Nanobody recognition of an actinomycete helix-turn-helix domain

The site considered here, on a helix-turn-helix domain-containing protein from Actinomycetes, poses a mixed chemical problem. Nonpolar side chains and exposed loop backbone lie among acidic and basic residues, so a binder must cover greasy surface while giving partners to the polar groups it takes away from water. All structures and changes in binding described here are predictions, not measurements.

Target sequence: MITSSLTHEELLRLPAIVDLSTAARALGVGRTKAYELAKQDLFPCSVLRIGTSYRVRTADLLRLVGIERHGADQEDPSDRTGG

Starting nanobody: QVQLVESGGGLVQPGGSLRLSCAASGSIASYGPIGWYRQAPGKQRELVAHITRRGRTGYADSVKGRFTISRDNAKNTVYLQMNSLKPEDTAVYYCNEVIALFDGDFIIFRPLNGSWGQGTQVTVSS

Predicted structure:
């Protein structure tokens, strides 16, 4: 279970791309451990190397902390199609 | 929203082989490590293999040398090749994202919460 150090509101205010330190806070992981995971290719989502730094997409962080919708809430439009 | 769907299970005799597929509806290139788990009747689900985004792998001792995990990003699929199957490999097999955690000096893998598919049944029987 991933427990963020940031609130839902704080997570939604993050830029689209963040550095690894910010990603670590979002996932509730210590910075040193987050860096070690990234070096070992074990970070829980894709990590981009840009210049000399690691970058992480905020959308991936939101998915990981459970801000995404639970499974498909099936909105089936078939019964209400005009026609 | 990306889901992982397992397939490729079946009934095989001891010593036989199967290849399981874990297909994603979106790009698995954006995911971290993906693992295969199995659950035999009356037992806890256990991690049998994992593969990282860049292709590093690890295995449970019970399957080392017999199972091979691989990934094909172009086909958006992670595979588990199972050779030399034994009756004790009988289980429902699941794939899931895994989260690496430090437990002292060890790295352990935990599944992503609440995201189990239907799995695929593997039965090894005479």
């Amino acid at each position: 279970m991933i427990t963020s150090s940031l609130t839902h509101e704080e997570l939604l205010r993050l830029p689209a791309i963040v550095d690894l330190s910010t990603a670590a806070r979002a996932l509730g992981v210590g910075r040193t451990k987050a860096y070690e995971l990234a070096k070992q290719d074990l970070f829980p989502c894709s990590v981009l190397r840009i210049g000399t730094s690691y970058r992480v997409r905020t959308a991936d962080l939101l998915r990981l902390v459970g801000i995404e919708r639970h499974g498909a809430d099936q909105e089936d439009p078939s019964d209400r199609t005009g026609g | 929203q990306v889901q992982l769907v397992e397939s490729g299970g079946g009934l095989v005799q001891p010593g036989g082989s199967l290849r399981l597929s874990c297909a994603a509806s979106g790009s698995i290139a954006s995911y971290g490590p993906i693992g295969w788990y199995r659950q035999a009747p009356g037992k806890q689900r256990e991690l049998v293999a994992h593969i990282t985004r860049r292709g590093r792998t690890g295995y449970a001792d019970s399957v080392k040398g017999r199972f091979t995990i691989s990934r094909d990003n172009a086909k958006n699929t992670v595979y588990l090749q199972m050779n030399s199957l034994k009756p004790e490999d009988t289980a429902v097999y699941y794939c899931n994202e895994v989260i690496a955690l430090f437990d002292g000096d060890f790295i352990i893998f935990r599944p992503l919460n609440g995201s189990w598919g239907q799995g695929t049944q593997v039965t090894v029987s005479s």

Residues are numbered sequentially along each chain, not by an antibody scheme. Every replacement is in the nanobody, whose binding loops are CDR1, CDR2 and CDR3. Each mutant is made from and compared with the baseline, the best design so far.

1. Ser30Asn/Arg110Lys. Ser30 in CDR1 forms a backbone-to-backbone hydrogen bond with target Ser46, while Arg110 in CDR3 has no steady contact. The mutant ranks level with the baseline and is not kept. Asn30 preserves the backbone bond and adds a hydrogen bond to target Arg57, and Lys110 stays unengaged. An extra hydrogen bond need not bring a gain, perhaps because it only replaces one to water.

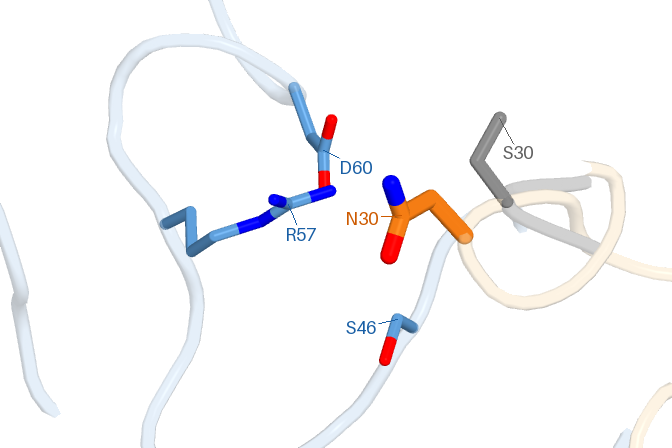
Ser30Asn near target Ser46, Arg57 and Asp60, with the old side chain gray, the new one orange and target residues blue. The close-ups each come from a single predicted structure, whose polar contacts are dashed; a bond that most other predictions lack is treated as absent in the text.

2. Gly32Trp/Thr52Arg. The backbone of Gly32 in CDR1 hydrogen-bonds to that of target Pro44, and Thr52 in CDR2 bonds to and rests against target Asp41. The result is a large predicted loss. No reliable binding arrangement emerges. Both replacements add bulk at close contacts, and either could force the chains apart.

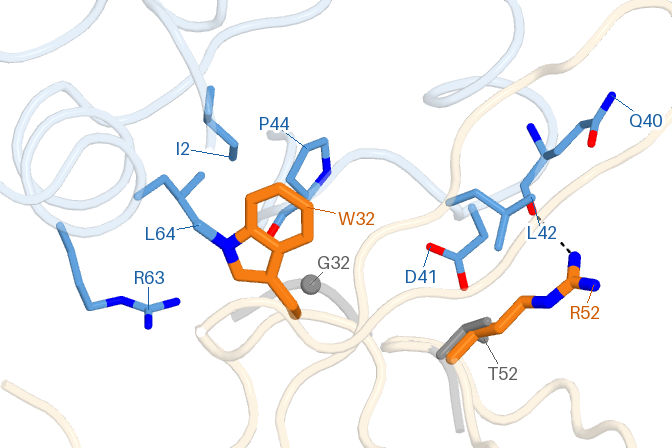
Gly32Trp/Thr52Arg, with target residues including Asp41, Leu42, Pro44 and Arg63.

3. Ala29Lys/Glu97Asn. Ala29 in CDR1 grazes target Ser46, and Glu97 in CDR3 forms a salt bridge with target Arg63. This mutant ranks lower, and its position on the target is uncertain. Neutral asparagine cannot supply the salt bridge, although the added lysine may also contribute.

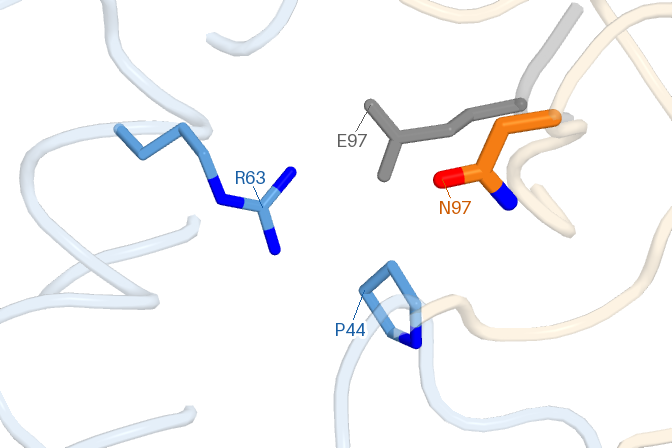
Glu97Asn with target Pro44 and Arg63.

4. Arg54Val/Ile107Glu. Arg54 in CDR2 lies against target Asp41, with a backbone hydrogen bond between them, and Ile107 in CDR3 contacts target Leu42. A predicted loss follows, with no dependable model of the complex. Removing a positive charge near aspartate and placing a carboxylate against leucine are both plausible causes.

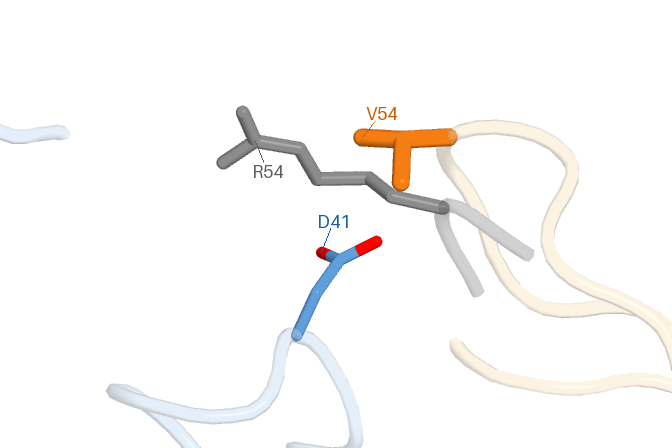
Arg54Val beside target Asp41.

5. Pro33Arg/Leu112Gly. Pro33 in CDR1 rests on target Leu42, while Leu112 in CDR3 only brushes target Arg63 and Leu64. The pair ranks far lower and cannot be placed with confidence. Arginine may suit the nonpolar contact poorly, and either replacement could loosen its loop.

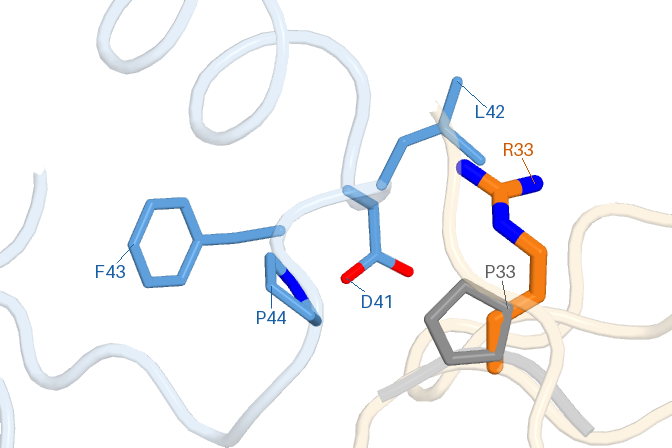
Pro33Arg laid onto the earlier design's pose, with target Asp41, Leu42, Phe43 and Pro44.

6. Arg54Lys. Here the arginine against target Asp41 is replaced alone. The ranking is essentially unchanged, and the baseline stands. The nanobody shifts on the target, but Lys54 retains the packing and backbone bond, suggesting that either long, positive side chain can serve.

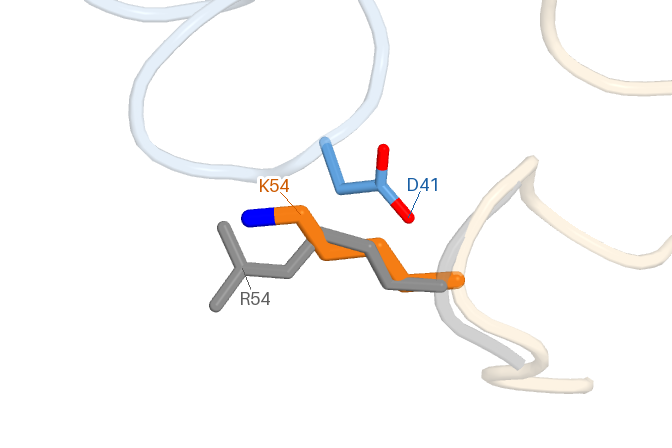
Arg54Lys beside target Asp41.

7. Ser30Asn/Arg53Ser. Ser30 has its backbone bond to target Ser46. Arg53 in CDR2 packs against that same serine, makes a backbone hydrogen bond with target Asp41, and bonds to the backbone of target Val47. The mutant ranks higher and becomes the baseline. Asn30 bonds to target Ser46 and Arg57 and packs against Arg57 and Asp60. Ser53 bonds to target Asp41 and still touches Ser46, while nanobody Leu112 reaches target Ile67. Since mutant 1 carries Asn30 without a gain, shortening residue 53 may matter, but the two replacements could be cooperating.

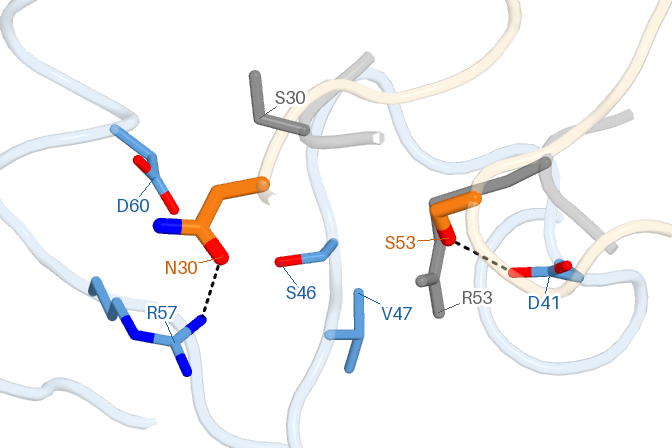
Ser30Asn/Arg53Ser with target Asp41, Ser46, Val47, Arg57 and Asp60.

8. Gly32Ile/Gly55Ser. Gly32 pairs with the backbone of target Pro44, and Gly55 in CDR2 lightly touches target Asp41. The predicted loss is large, and no convincing complex forms. A branched side chain may obstruct the approach of the backbones, though losing the second glycine could also strain CDR2.

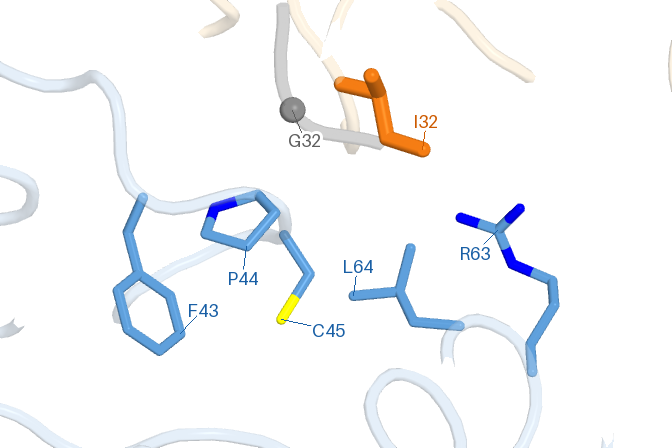
Gly32Ile with target residues including Phe43, Pro44 and Cys45.

9. Glu97Asp. The glutamate paired with target Arg63 is shortened by one methylene group, keeping its charge. This mutant ranks far below the baseline and has no reliable placement. Charge alone is evidently insufficient, and the carboxylate probably needs the reach of glutamate.

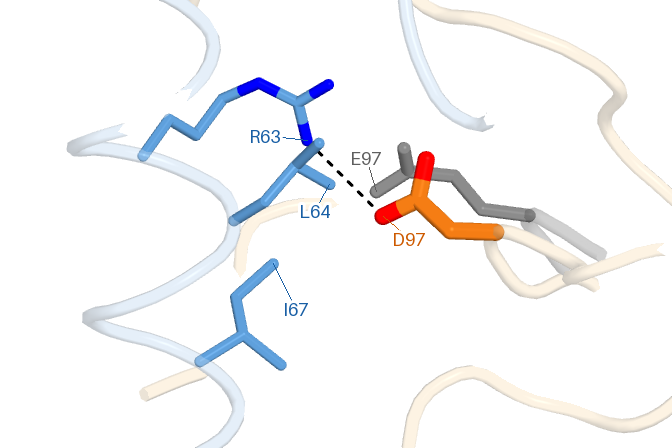
Glu97Asp with target Arg63, Leu64 and Ile67.

10. Glu97Gln/Asn113Leu. Glu97 supplies the salt bridge, and Asn113 in CDR3 now just grazes target Ile67. The outcome is a large predicted loss. Gln97 scarcely meets target Arg63, Leu113 has no steady contact, and nanobody Asn30 and Ser53 lose packing. Glutamine has the length without the charge, so the series suggests that position 97 needs both, although Leu113 may share responsibility here.

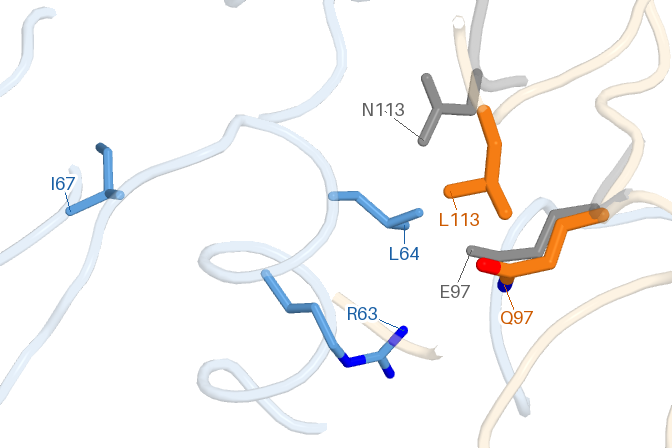
Glu97Gln/Asn113Leu with target Arg63, Leu64 and Ile67.

11. Gly32Val/Leu112Trp. Gly32 sits at the backbone of target Pro44, and Leu112 lies against target Ile67. Together the replacements rank far lower, leaving the binding geometry unresolved. Even valine may be too large at position 32, but crowding by tryptophan cannot be excluded.

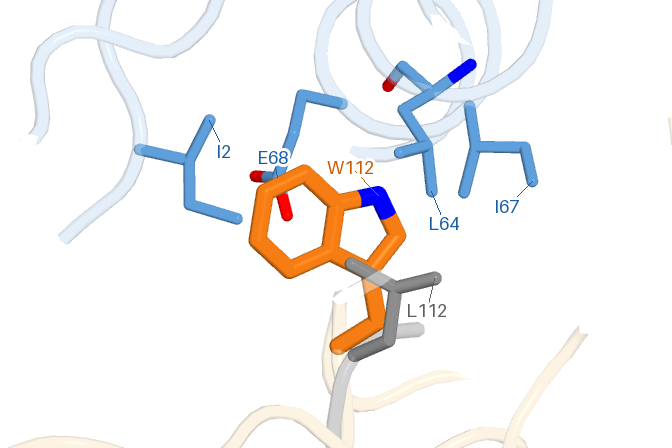
Leu112Trp laid onto the earlier design's pose, with target Ile2, Leu64, Ile67 and Glu68.

12. Arg54Asn/Asn113Thr. Arg54 contacts target Asp41 but also lies near the like charge of target Arg49, and Asn113 is marginally in touch with target Ile67. The mutant ranks lower. Asn54 adds a hydrogen bond to target Asp41, Thr113 makes no lasting contact, and nanobody Asn30 and Ser53 lose some of their interactions. Any relief of repulsion seems outweighed, possibly by weaker attraction to the aspartate.

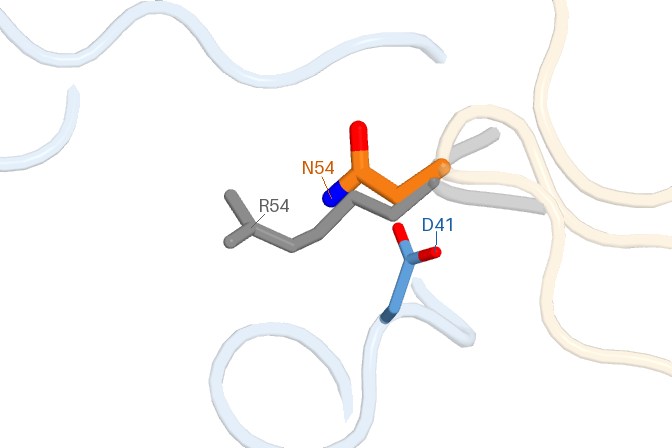
Arg54Asn beside target Asp41, with the old binder laid onto the new pose.

13. Ser53Asn/Phe109Leu. Ser53 bonds to target Asp41 and touches Ser46, while Phe109 in CDR3 packs against target Leu42. The pair gives a predicted gain and is carried forward as the baseline. Asn53 keeps only the packing on target Ser46, Leu109 hardly reaches target Leu42, and nanobody Asn30 and Leu112 lose contacts. These changes do not explain the gain, and neither replacement can be credited alone.

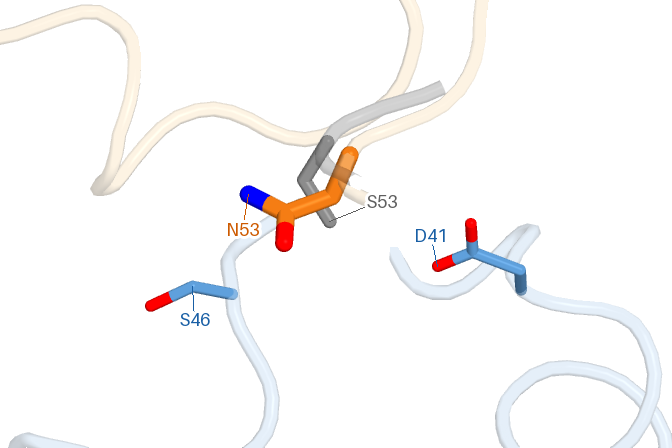
Ser53Asn with target Asp41 and Ser46.

14. Gly32Arg. The glycine bonded to target Pro44 is now the only residue changed. A large predicted loss results, with no trustworthy arrangement of the chains. Together with the tryptophan, isoleucine and valine mutants, this suggests that the position lacks room for a side chain or needs a backbone conformation that favors glycine.

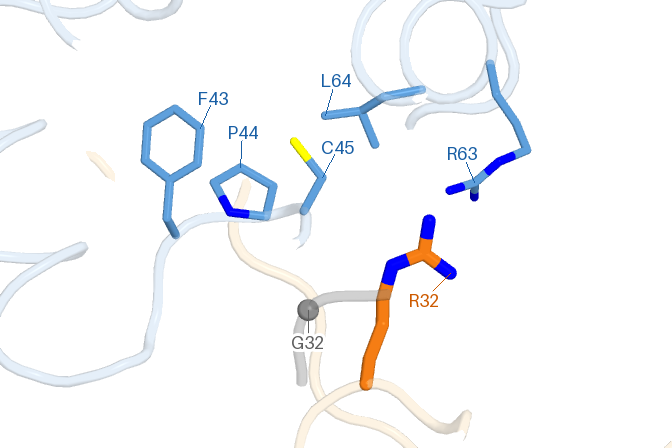
Gly32Arg with target residues including Phe43, Pro44 and Cys45.

15. Arg54His/Gly104Tyr. Arg54 lies against target Asp41, whereas Gly104 in CDR3 has no steady partner. This combination ranks lower. His54 keeps the contacts with target Asp41 and adds a hydrogen bond, nanobody Arg56 meets target Gln40, and Tyr104 remains unengaged. Histidine is mostly neutral, so the pattern fits a preference for a long, positive residue at 54, though each losing mutant there carries a second replacement.

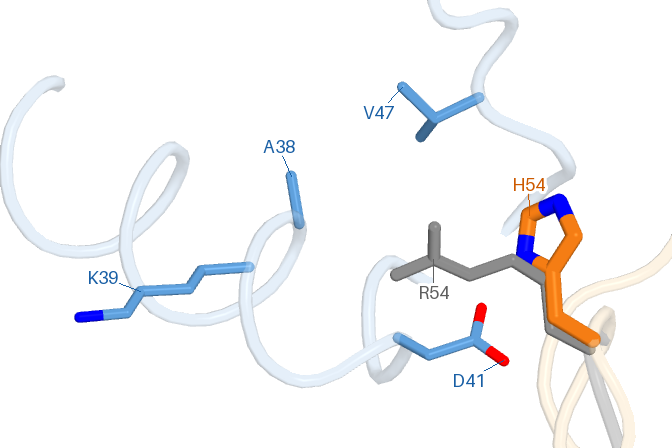
Arg54His with target Ala38, Lys39, Asp41 and Val47.

16. Asn30Gln/Phe102Trp. Asn30 bonds to the backbone of target Ser46 and to Arg57, and packs against Asp60. Phe102 in CDR3 rests on Lys33, Glu36 and Leu37 of a target helix. The mutant ranks far lower. Gln30 retains only the backbone bond. Trp102 keeps the helix contacts and bonds to the backbone of target Lys33, and nanobody Arg54 and Ile107 gain packing. The longer amide may fit poorly, or the larger ring may carry a cost that its contacts do not reveal.

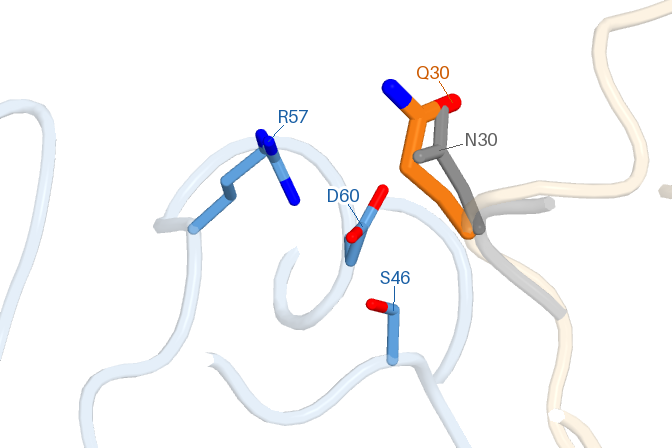
Asn30Gln with target Ser46, Arg57 and Asp60.

17. Tyr31Trp. Tyr31 in CDR1 packs against target Arg63. The replacement brings a predicted gain and is kept. Trp31 lies against the same arginine, while nanobody Asn30 gains packing on target Ser46 and nanobody Arg54 on target Arg49. The broader, electron-rich indole probably offers a better face to the positively charged side chain.

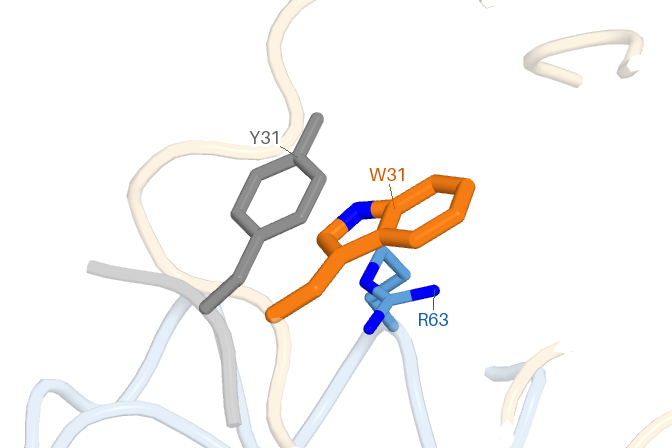
Tyr31Trp beside target Arg63.

Mutant 17 is the best design overall. It carries Ser30Asn/Tyr31Trp/Arg53Asn/Phe109Leu, ranks far higher than the starting nanobody, and has a confidently predicted interface.

Final nanobody: QVQLVESGGGLVQPGGSLRLSCAASGSIANWGPIGWYRQAPGKQRELVAHITNRGRTGYADSVKGRFTISRDNAKNTVYLQMNSLKPEDTAVYYCNEVIALFDGDFIILRPLNGSWGQGTQVTVSS

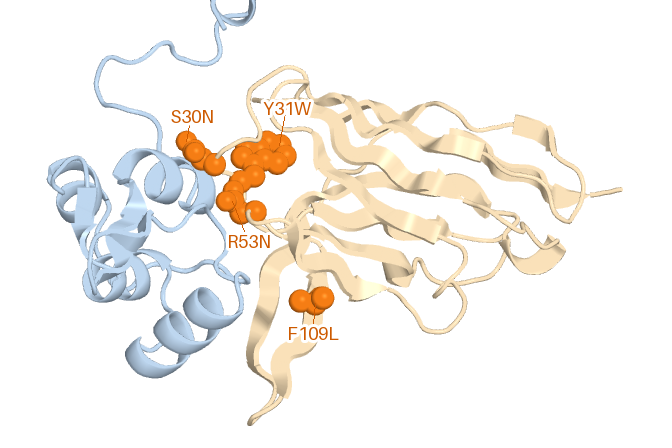
The final complex, with the target pale blue, the nanobody pale orange and side chains that differ from the start shown as orange spheres.

The predictions favor a binder that pairs its backbone with the target loop at Pro44 and Ser46 and engages target Arg63 with both a carboxylate and an aromatic ring. In this nanobody, that means glycine at 32, glutamate at 97 and tryptophan at 31, the only gain traced to a single replacement. Near target Asp41 and Ser46, the favored designs have threonine at 52, a small polar residue at 53 and a long, positive one at 54, with asparagine at 30 reaching target Arg57 and Asp60. Nonpolar Pro33, Ala100 and Ile107 cover target Leu42, and Phe102 lies on the target helix, although none of these is tested alone. The predictions argue against adding bulk at 32, shortening or neutralizing Glu97 and, less certainly, placing charges against target Leu42.